A Nanobody on a VOC Domain Protein: Questions at the Interface

The target is a VOC domain-containing protein from Bacillota, and the binder is a nanobody, a small single-domain antibody. VOC proteins belong to a large superfamily that includes many metal-dependent enzymes. Residues are numbered sequentially along each chain as shown, not by an antibody numbering scheme.

Target sequence: MNIQFHHIQITVNDVKKAEGFYDQLFAVLDFDLQKKYSGYLEHADMEVVEYIGDSFDFGICSPRKEWKNEKIDSRKPGSVQHIAFKAESREVVDAIFPKIKALGVKILHDRPMEYKERIAPNYYALFFESPEGIRFELFHYA

Starting nanobody: QVQLQESGGGLVQAGGSLRLSCAASGSLTRILFMGWYRQAPGKQREFVAISHKHVTAEAGSVKGRFTISRDNAKNTVYLQMNSLEPEDTAVYYCNVLGIEGNYWGQGTQVTVSA

Backbone model:
């Protein structure tokens, strides 16, 4: 039995505005944006944009109208606390960091950091937020 | 697909200046980032400078000495390198990130003699 993580879809406040940011983020992360798909699911009254990757896909979608002004907070139950992308090396994290910084996003400690965490002794991670406050991590450990 | 034409490298005396240029051609519809990375012998490739829309940034080690600029009409990025030091000796790589993909130049050697 070989079950693999295939995709995640997250709800954003404004899909078209978020698409402007996520296009740039996923280009930086080497997704092939020519594979990007946009659509509207009539039965759900839901806009979607899907970024197609080599190992998994990442989607953003619109909220129901009663929630479109909901404040995003990573500590609300059921919300996304963060999403992590694994880089093949520390050098890749360092090479990508200037591009993430150029997007104008909030970056924890303004740089990638080494962490002596229970997870791994050589853990190197860049933590940043989307403009709406959804948390992301780009990391490497050996 | 996309071709990157780098020029402007060479041998220069410490304290001197060089101007690198990189012209992108081919099937490009929208360029998001243009920039420069470098790799010294025995070291990993490191960030030098990046241009994104009206935002530019240079690595701390070259800030104040190197200036990136971009001519969007020609899909060309430049690196003005002033006050060069021997530690700047490296192969300099143009990097262009567009909707179609992430492209790297073949590299141009910059050698700074003491």
């Amino acid at each position: 039995m070989n079950i693999q993580f295939h995709h995640i879809q997250i709800t954003v406040n404004d899909v078209k505005k978020a698409e402007g940011f996520y296009d740039q983020l996923f280009a930086v992360l080497d997704f092939d944006l020519q594979k990007k798909y946009s659509g509207y699911l009539e039965h759900a009254d839901m806009e979607v944009v899907e970024y197609i990757g080599d190992s998994f896909d990442f989607g953003i979608c619109s909220p129901r109208k009663e929630w479109k002004n909901e404040k995003i907070d990573s500590r609300k139950p059921g919300s996304v606390q963060h999403i992590a992308f694994k880089a093949e090396s520390r050098e890749v994290v360092d090479a990508i960091f200037p591009k993430i910084k150029a997007l104008g996003v909030k970056i924890l400690h303004d740089r990638p950091m080494e962490y002596k965490e229970r997870i791994a002794p050589n853990y190197y991670a860049l933590f940043f937020e989307s403009p709406e406050g959804i948390r992301f991590e780009l990391f490497h450990y050996a | 697909q996309v071709q990157l034409q780098e020029s402007g490298g060479g041998l220069v005396q410490a304290g001197g200046s060089l101007r690198l240029s990189c012209a992108a051609s081919g099937s490009l519809t929208r360029i998001l980032f243009m920039g420069w990375y470098r790799q010294a012998p025995g070291k990993q490739r490191e960030f030098v400078a990046i241009s994104h829309k009206h935002v530019t940034a240079e690595a701390g080690s070259v800030k104040g000495r190197f200036t990136i600029s971009r001519d969007n009409a020609k899909n060309t990025v430049y690196l003005q390198m002033n006050s060069l030091e021997p530690e700047d000796t490296a192969v300099y790589y143009c990097n262009v990130l567009g909707i179609e993909g992430n492209y790297w130049g073949q590299g141009t050697q910059v050698t700074v003699s003491a």

The site is mostly helical. One stretch of the target offers Asp23, Gln24, Ala27, Val28, Leu33 and Gln34, with Asp30 in a loop between them; another offers Glu91, Ala95, Pro98, Lys99, Lys101, Ala102 and Leu103. It is a surface of small greasy side chains edged with charges, and Lys99 stands near its middle. In the starting nanobody, Phe33 (CDR1), Ile50 (CDR2), and Leu97 and Ile99 (CDR3) make nonpolar contacts, while His52 (CDR2) and Asn95 (CDR3) hydrogen-bond to Gln24 and Lys99. Framework residues Tyr37, Gln44 and Phe47 reach Ala95, Glu91 and Pro98.

Nothing here has been measured in a laboratory: the structures are computed, and each effect is called from how a structure prediction model rates the interface. Each mutant is compared with the parent, the best design so far, and becomes the new parent only if it is predicted to be better.

We would like to know whether the Phe33→Leu mutant should be considered a downgrade from the parent. Yes, a large predicted downgrade, so the parent stays. The binder's Phe33, in CDR1, lies against the target's Val28, Lys99 and Leu103. With leucine there, the model no longer settles on a pose it trusts, so no new contacts can be read. Leucine is still greasy but smaller and not aromatic, and the likely inference is that it fills this spot less well.

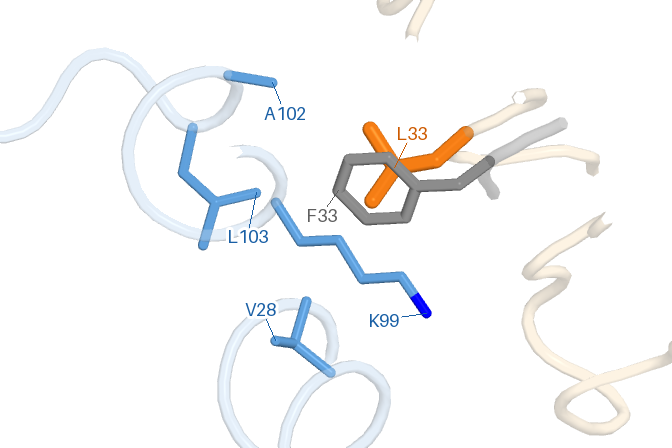
Phe33→Leu in close-up, with the old side chain gray, the new one orange, and the target's Val28, Lys99, Ala102 and Leu103 blue. The close-ups each come from a single predicted structure, whose polar contacts are dashed; some don't hold up in repeat predictions, and the text doesn't count them.

Leu97→Phe: keep or toss, binding-wise? Toss; binding is predicted to worsen greatly, and the parent is unchanged. Leu97 sits in CDR3 and touches the target's Ala27 and Val28, both small and nonpolar. Phenylalanine keeps the greasy character but adds a bulky ring, and the predicted complex loses its confident arrangement. A plausible reason is size: the space beside these helix residues may not admit the ring.

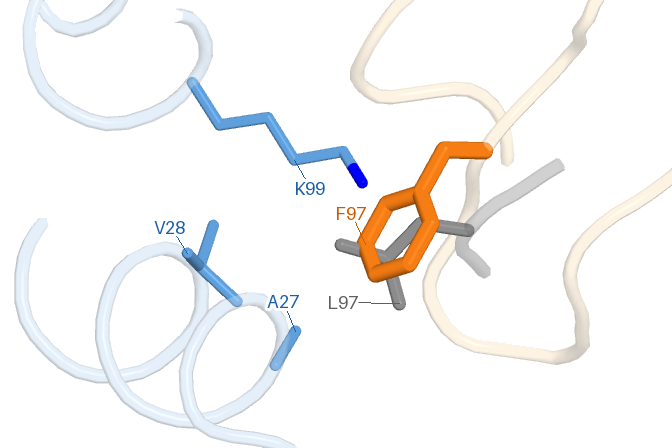
Leu97→Phe in close-up, with the target's Ala27, Val28 and Lys99.

Does Asn102→Thr leave the binder binding the target better or worse than the parent? Worse, and by a wide margin, in the model's view; the parent carries on. Asn102, near the end of CDR3, makes only slight contact with the target's Asp30 and Lys99. The threonine mutant yields no dependable pose. So little contact in the parent does not explain so large a loss, and the cause stays open.

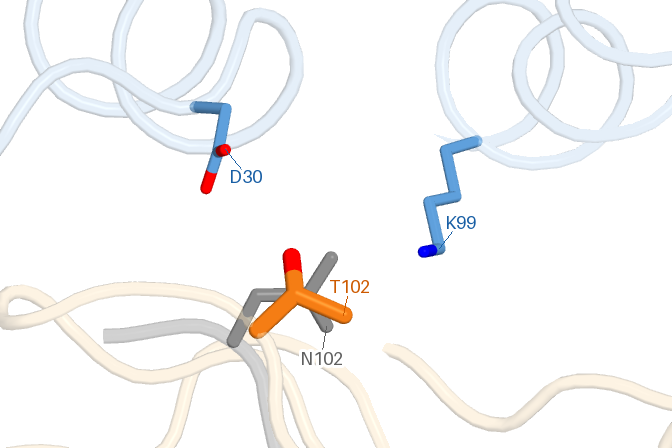
Asn102→Thr in close-up, with the target's Asp30 and Lys99.

Should the Asn102→Lys mutant, at the same CDR3 position, be considered a downgrade from the parent? Yes, a steep one by prediction, and the change is not carried forward. Lysine brings a positive charge close to the target's Asp30, which could attract it, but also close to Lys99, which should repel it. Again the model cannot place the binder with confidence. Repulsion may contribute, but it cannot be the whole story, since uncharged threonine fares badly too.

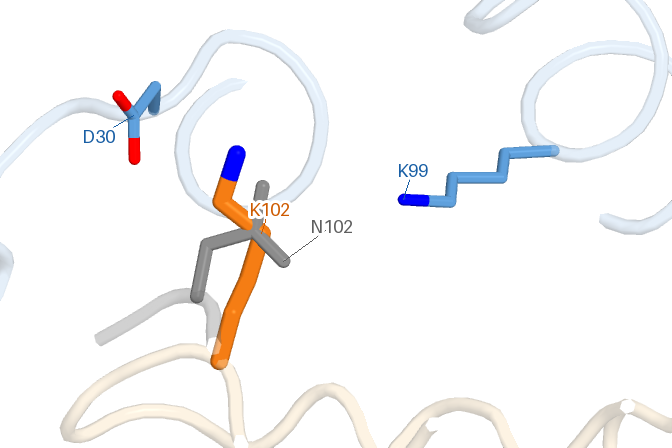
Asn102→Lys in close-up, with the target's Asp30 and Lys99.

Asn102→Ser: keep or toss? Toss; predicted binding drops sharply, and the parent remains. Serine is small, polar and uncharged, arguably the mildest replacement tried here so far, yet the pose becomes unreliable once more. The faint contacts of Asn102 with the target's Asp30 and Lys99 do not account for this. What can be said is that the model wants asparagine itself at this position, for reasons the contacts do not reveal.

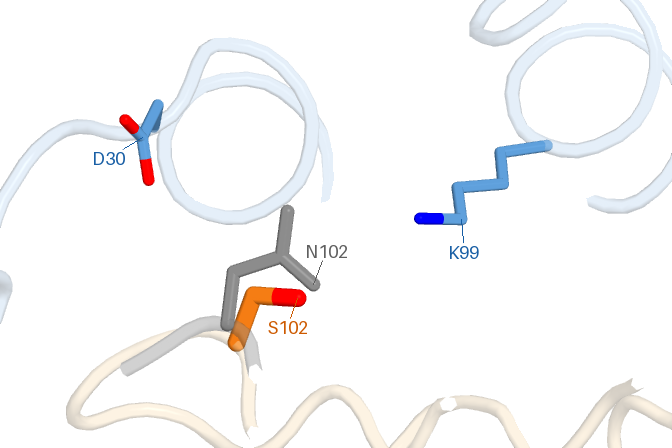
Asn102→Ser in close-up, with the target's Asp30 and Lys99.

Tell me whether Val55→Tyr leaves the binder better or worse than the parent. Neither; predicted binding looks about equal, and the parent is kept. Val55, in CDR2, only grazes the target's Ala102. Tyrosine, being larger, rests firmly against it, and elsewhere the binder's Tyr37 gains a hydrogen bond to the target's Lys99. On paper that is more contact, but the prediction gives no credit for it. Extra contacts, then, need not mean a better predicted interface.

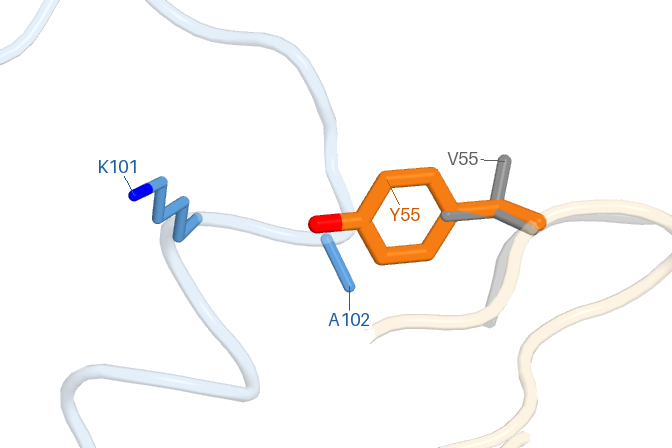
Val55→Tyr in close-up, with the target's Lys101 and Ala102.

Is the Ile50→Glu mutant a downgrade from the parent? Yes, a severe one as modelled, so the parent stands. Ile50, in CDR2, packs against the target's Lys99. Glutamate carries the charge opposite to lysine's, so a salt bridge might be hoped for, but the model finds no pose it can stand behind. One inference is that this contact relies on a greasy side chain meeting the carbon chain of the lysine, and that an acid gives this up without adequate repayment.

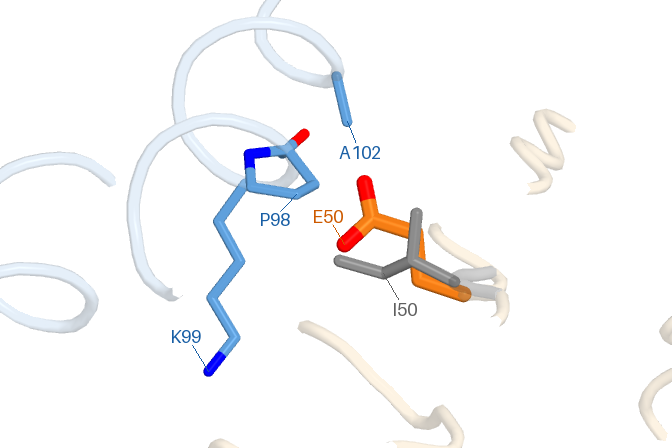
Ile50→Glu, the mutant laid onto the parent's pose, with the target's Pro98, Lys99 and Ala102.

Leu97→Ile: keep or toss, binding-wise? Keep; binding is predicted to improve, and this mutant becomes the new parent. In CDR3, leucine touches the target's Ala27 and Val28, while isoleucine is placed against Ala27 and Lys99. The binder's Tyr37 also comes to pack on Lys99, and His52 on Ala102. Isoleucine is as greasy as leucine and about the same size, but branches nearer the backbone. That difference in shape may suit the site, whereas the much larger phenylalanine does not.

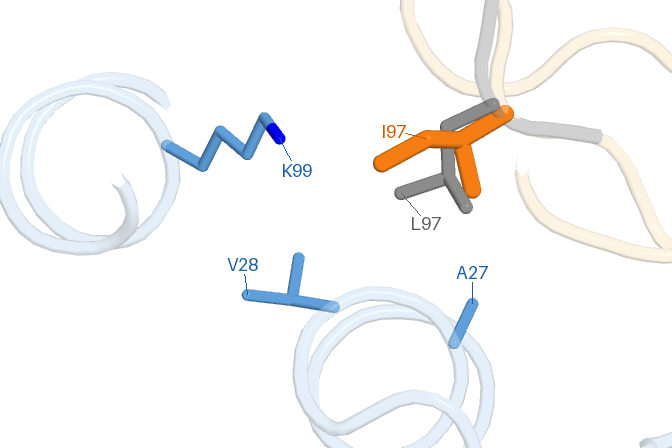
Leu97→Ile in close-up, with the target's Ala27, Val28 and Lys99.

Does Asn102→Tyr, made on the new parent, bind better or worse? Far worse, the model predicts, and Asn102 is retained. In this parent, Asn102 has a hydrogen bond to the target's Asp30. Tyrosine can also hydrogen-bond, but it is much larger, and no convincing pose emerges. Losing that bond may matter here. Still, threonine, lysine and serine failed in a parent where Asn102 made only slight contact, so the bond alone does not explain the position.

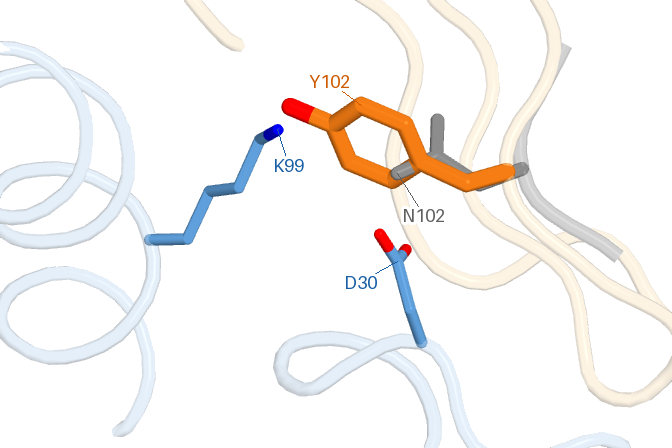
Asn102→Tyr, the mutant laid onto the parent's pose, with the target's Asp30 and Lys99.

Should the Ile99→Gln mutant be considered a downgrade from the parent? Yes, a large one by prediction, and the change is dropped. Ile99, in CDR3, packs on the target's Leu33. Glutamine still touches Leu33 and even gains a hydrogen bond between the two backbones, while the binder's Tyr37 loses its packing on Lys99. A likely reason is polarity: glutamine sets an amide against a greasy leucine, and the added backbone bond does not make up for it.

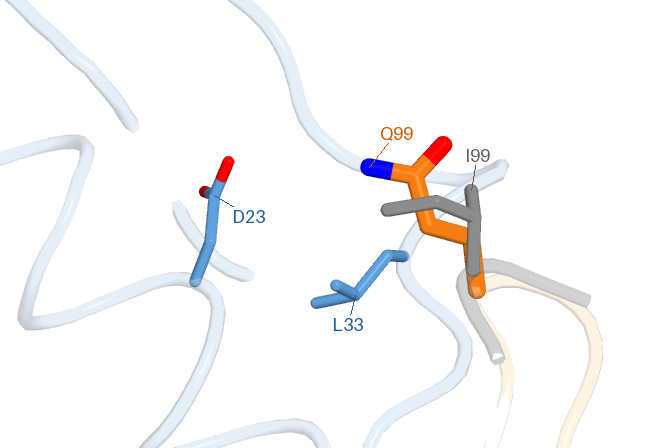
Ile99→Gln in close-up, with the target's Asp23 and Leu33.

Ile99→Leu: keep or toss? Toss; predicted binding worsens, though less drastically than with glutamine, and the parent stays. Leucine is as nonpolar as isoleucine and packs on the same target residue, Leu33. The listed contact is therefore the same before and after, and does not explain the loss. A difference in side-chain shape is the simplest guess, since size and greasiness barely change.

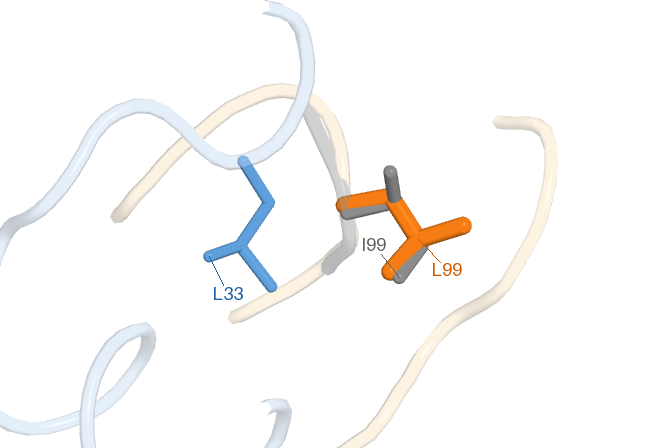
Ile99→Leu in close-up, with the target's Leu33.

Tell me whether His52→Leu leaves the binder better or worse than the parent. Worse, according to the prediction, so histidine stays. From CDR2, His52 hydrogen-bonds to the target's Gln24 and packs on Ala102. Leucine keeps the Ala102 contact and adds one with Leu103, but cannot hydrogen-bond through its side chain. The inference is that the lost bond to Gln24 costs more than the extra greasy contact returns.

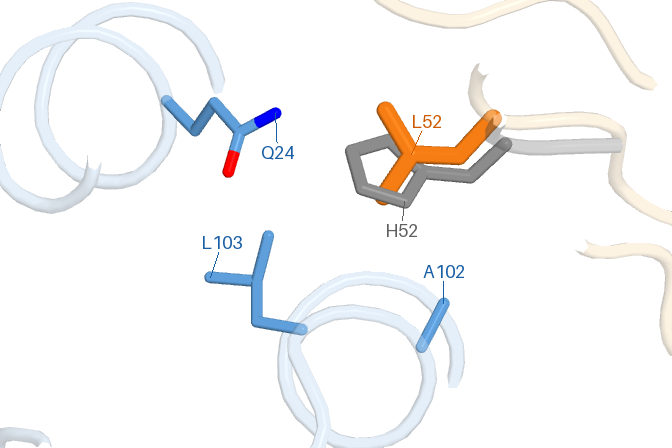
His52→Leu in close-up, with the target's Gln24, Ala102 and Leu103.

Would the Asn95→Lys mutant be a downgrade from the parent? Yes, a marked one in the model's judgement, and the parent is unchanged. Asn95, at the start of CDR3, hydrogen-bonds to the target's Lys99. Replacing it with lysine brings two positive charges together, and the predicted pose can no longer be relied on. Charge repulsion is the natural explanation, along with the loss of a neutral hydrogen-bonding partner.

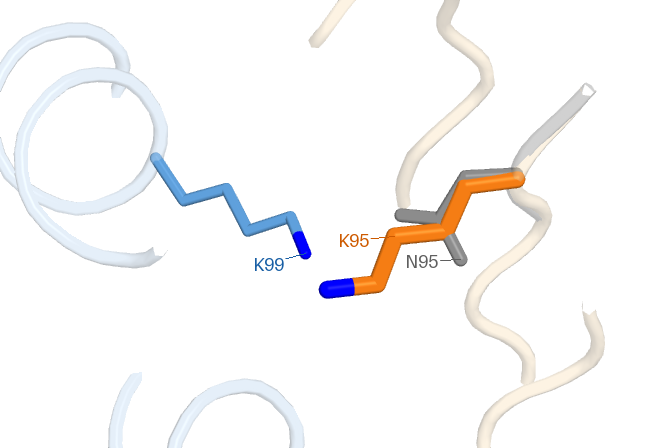
Asn95→Lys, the mutant laid onto the parent's pose, with the target's Lys99.

Leu32→Trp: keep or toss, binding-wise? Keep; binding is predicted to improve, and the tryptophan mutant is the new parent. Leu32, in CDR1, scarcely meets the target's Asp23 and Ala27. Tryptophan spreads over Asp23, Gln24, Ala27 and Leu33. Elsewhere, Ile50 gains packing on Pro98, and His52 gains packing on Leu103 and a hydrogen bond to the backbone of Ala102. In exchange, Ile99 gives up its packing on Leu33, and Asn102 its hydrogen bond to Asp30. The large aromatic surface probably pays for those losses.

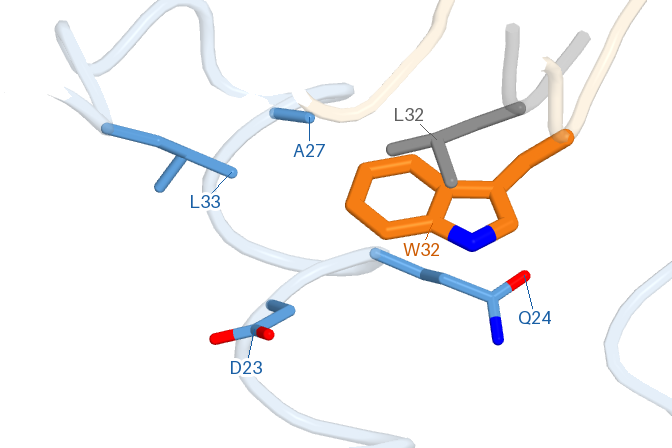
Leu32→Trp in close-up, with the target's Asp23, Gln24, Ala27 and Leu33.

Does Ile97→Phe, tried on this parent, leave the binder better or worse? Much worse by prediction, and isoleucine is kept. In the current parent, the binder's Ile97 packs on the target's Ala27, Val28 and Lys99. Phenylalanine again leaves the model without a pose it trusts, just as it did when it replaced leucine in the starting design. The same failure in two backgrounds strengthens the inference that an aromatic ring is too big for this position.

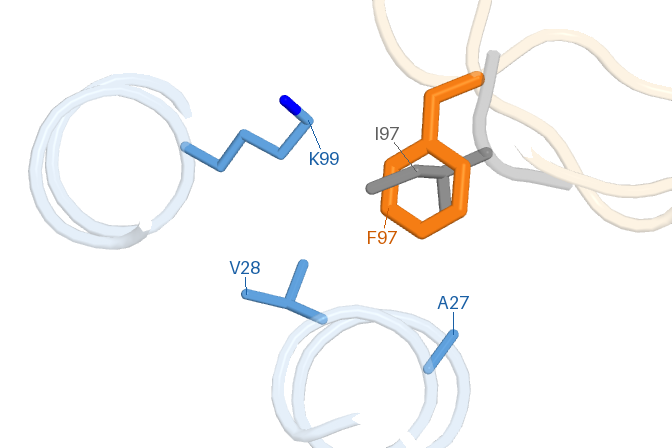
Ile97→Phe in close-up, with the target's Ala27, Val28 and Lys99.

We would like to know whether the Ala57→Asp mutant is a downgrade from the parent. No, an upgrade, the model predicts, and it becomes the new parent. Ala57, in CDR2, has no steady contact with the target. Aspartate forms a salt bridge with the target's Lys101, a simple match of negative to positive charge and the likely source of the gain. The backbone of the binder's Ile99 also picks up a hydrogen bond to Gln34.

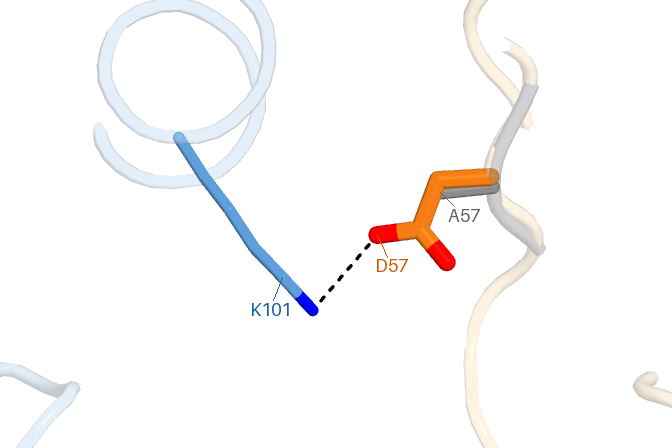
Ala57→Asp in close-up, with the target's Lys101.

Trp32→Asn: keep or toss? Toss; binding is predicted to worsen, and tryptophan stays. Asparagine, small and polar, has no steady contact with the target, so the packing on Asp23, Gln24, Ala27 and Leu33 disappears. Ile31, Val55 and Ile99 pick up contacts with Asp23, Ala102 and Leu33, but His52 loses its bond to the backbone of Ala102, Ile97 its packing on Val28, and Ile99 its backbone bond to Gln34. The broad aromatic surface seems hard to replace.

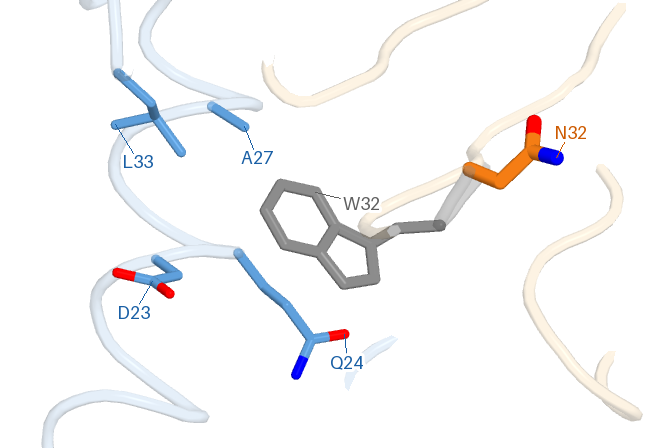
Trp32→Asn in close-up, with the target's Asp23, Gln24, Ala27 and Leu33.

Tell me whether Glu100→Ser leaves the binder better or worse than the parent. Neither; predicted binding is about equal, and the parent is kept. Glu100, in CDR3, has only a passing contact with the target's Gln34, and serine does the same. The backbone hydrogen bond from Ile99 to Gln34 is lost, with no clear predicted cost. A charged side chain that does little at the interface can, it seems, be exchanged for a small polar one.

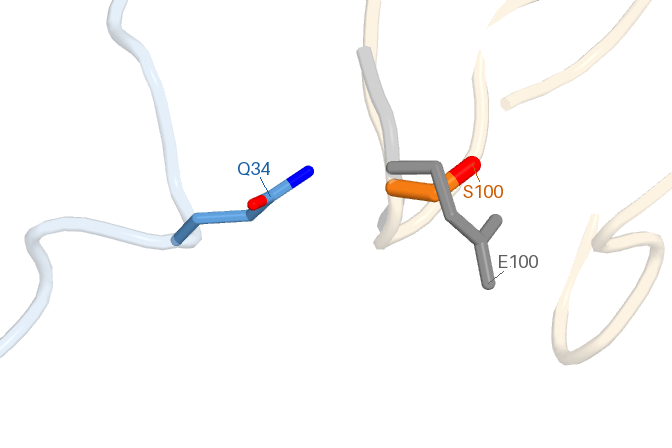
Glu100→Ser in close-up, with the target's Gln34.

The best design therefore carries three changes from the start, Leu32→Trp, Ala57→Asp and Leu97→Ile, and is predicted to bind far better than the starting nanobody, with a confident modelled interface.

Final nanobody: QVQLQESGGGLVQAGGSLRLSCAASGSLTRIWFMGWYRQAPGKQREFVAISHKHVTDEAGSVKGRFTISRDNAKNTVYLQMNSLEPEDTAVYYCNVIGIEGNYWGQGTQVTVSA

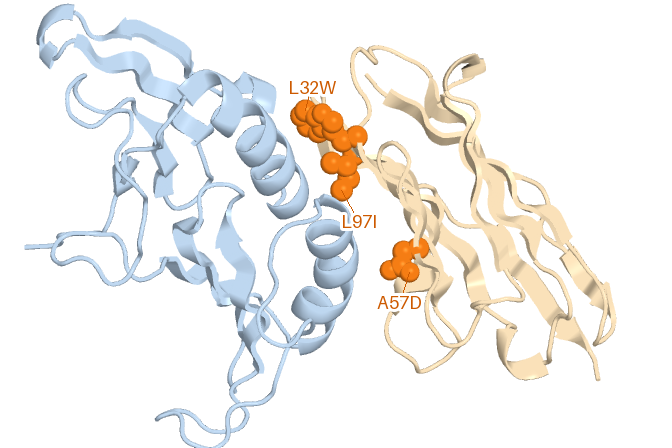
The whole final complex, with the target pale blue, the binder pale orange, and the side chains that differ from the start shown as orange spheres.

What does this target want from a binder? The predictions favor a greasy core around Lys99 and its nonpolar neighbors. Position 33 favors phenylalanine over leucine. Position 50 favors isoleucine, and an acid there is predicted to be costly despite the nearby lysine. Position 97 favors a branched, medium-sized side chain: isoleucine over leucine, with phenylalanine poor in both backgrounds. Position 99 favors isoleucine, with leucine worse and polar glutamine much worse.

At position 32, the predictions favor a broad aromatic side chain that can cover Asp23, Gln24, Ala27 and Leu33; tryptophan does better there than either leucine or asparagine.

Polar groups are favored where they have a definite partner. Histidine at 52 bonds to Gln24, neutral asparagine at 95 bonds to Lys99, and aspartate at 57 pairs with Lys101. Asparagine at 102 is also strongly favored over threonine, lysine, serine and tyrosine, although its contacts do not show why. Positions 55 and 100 look tolerant of the single change tried at each.

What to avoid, then, is a positive charge facing Lys99 from position 95, a bulky ring at 97, a polar or acidic side chain in the greasy contacts at 99 and 50, and any of the tried replacements for Asn102. Counting contacts is not enough: some mutants gain them without any predicted benefit. The framework contacts of Tyr37, Gln44 and Phe47 persist in the final model, but no change was tried there, so their importance remains untested even by prediction.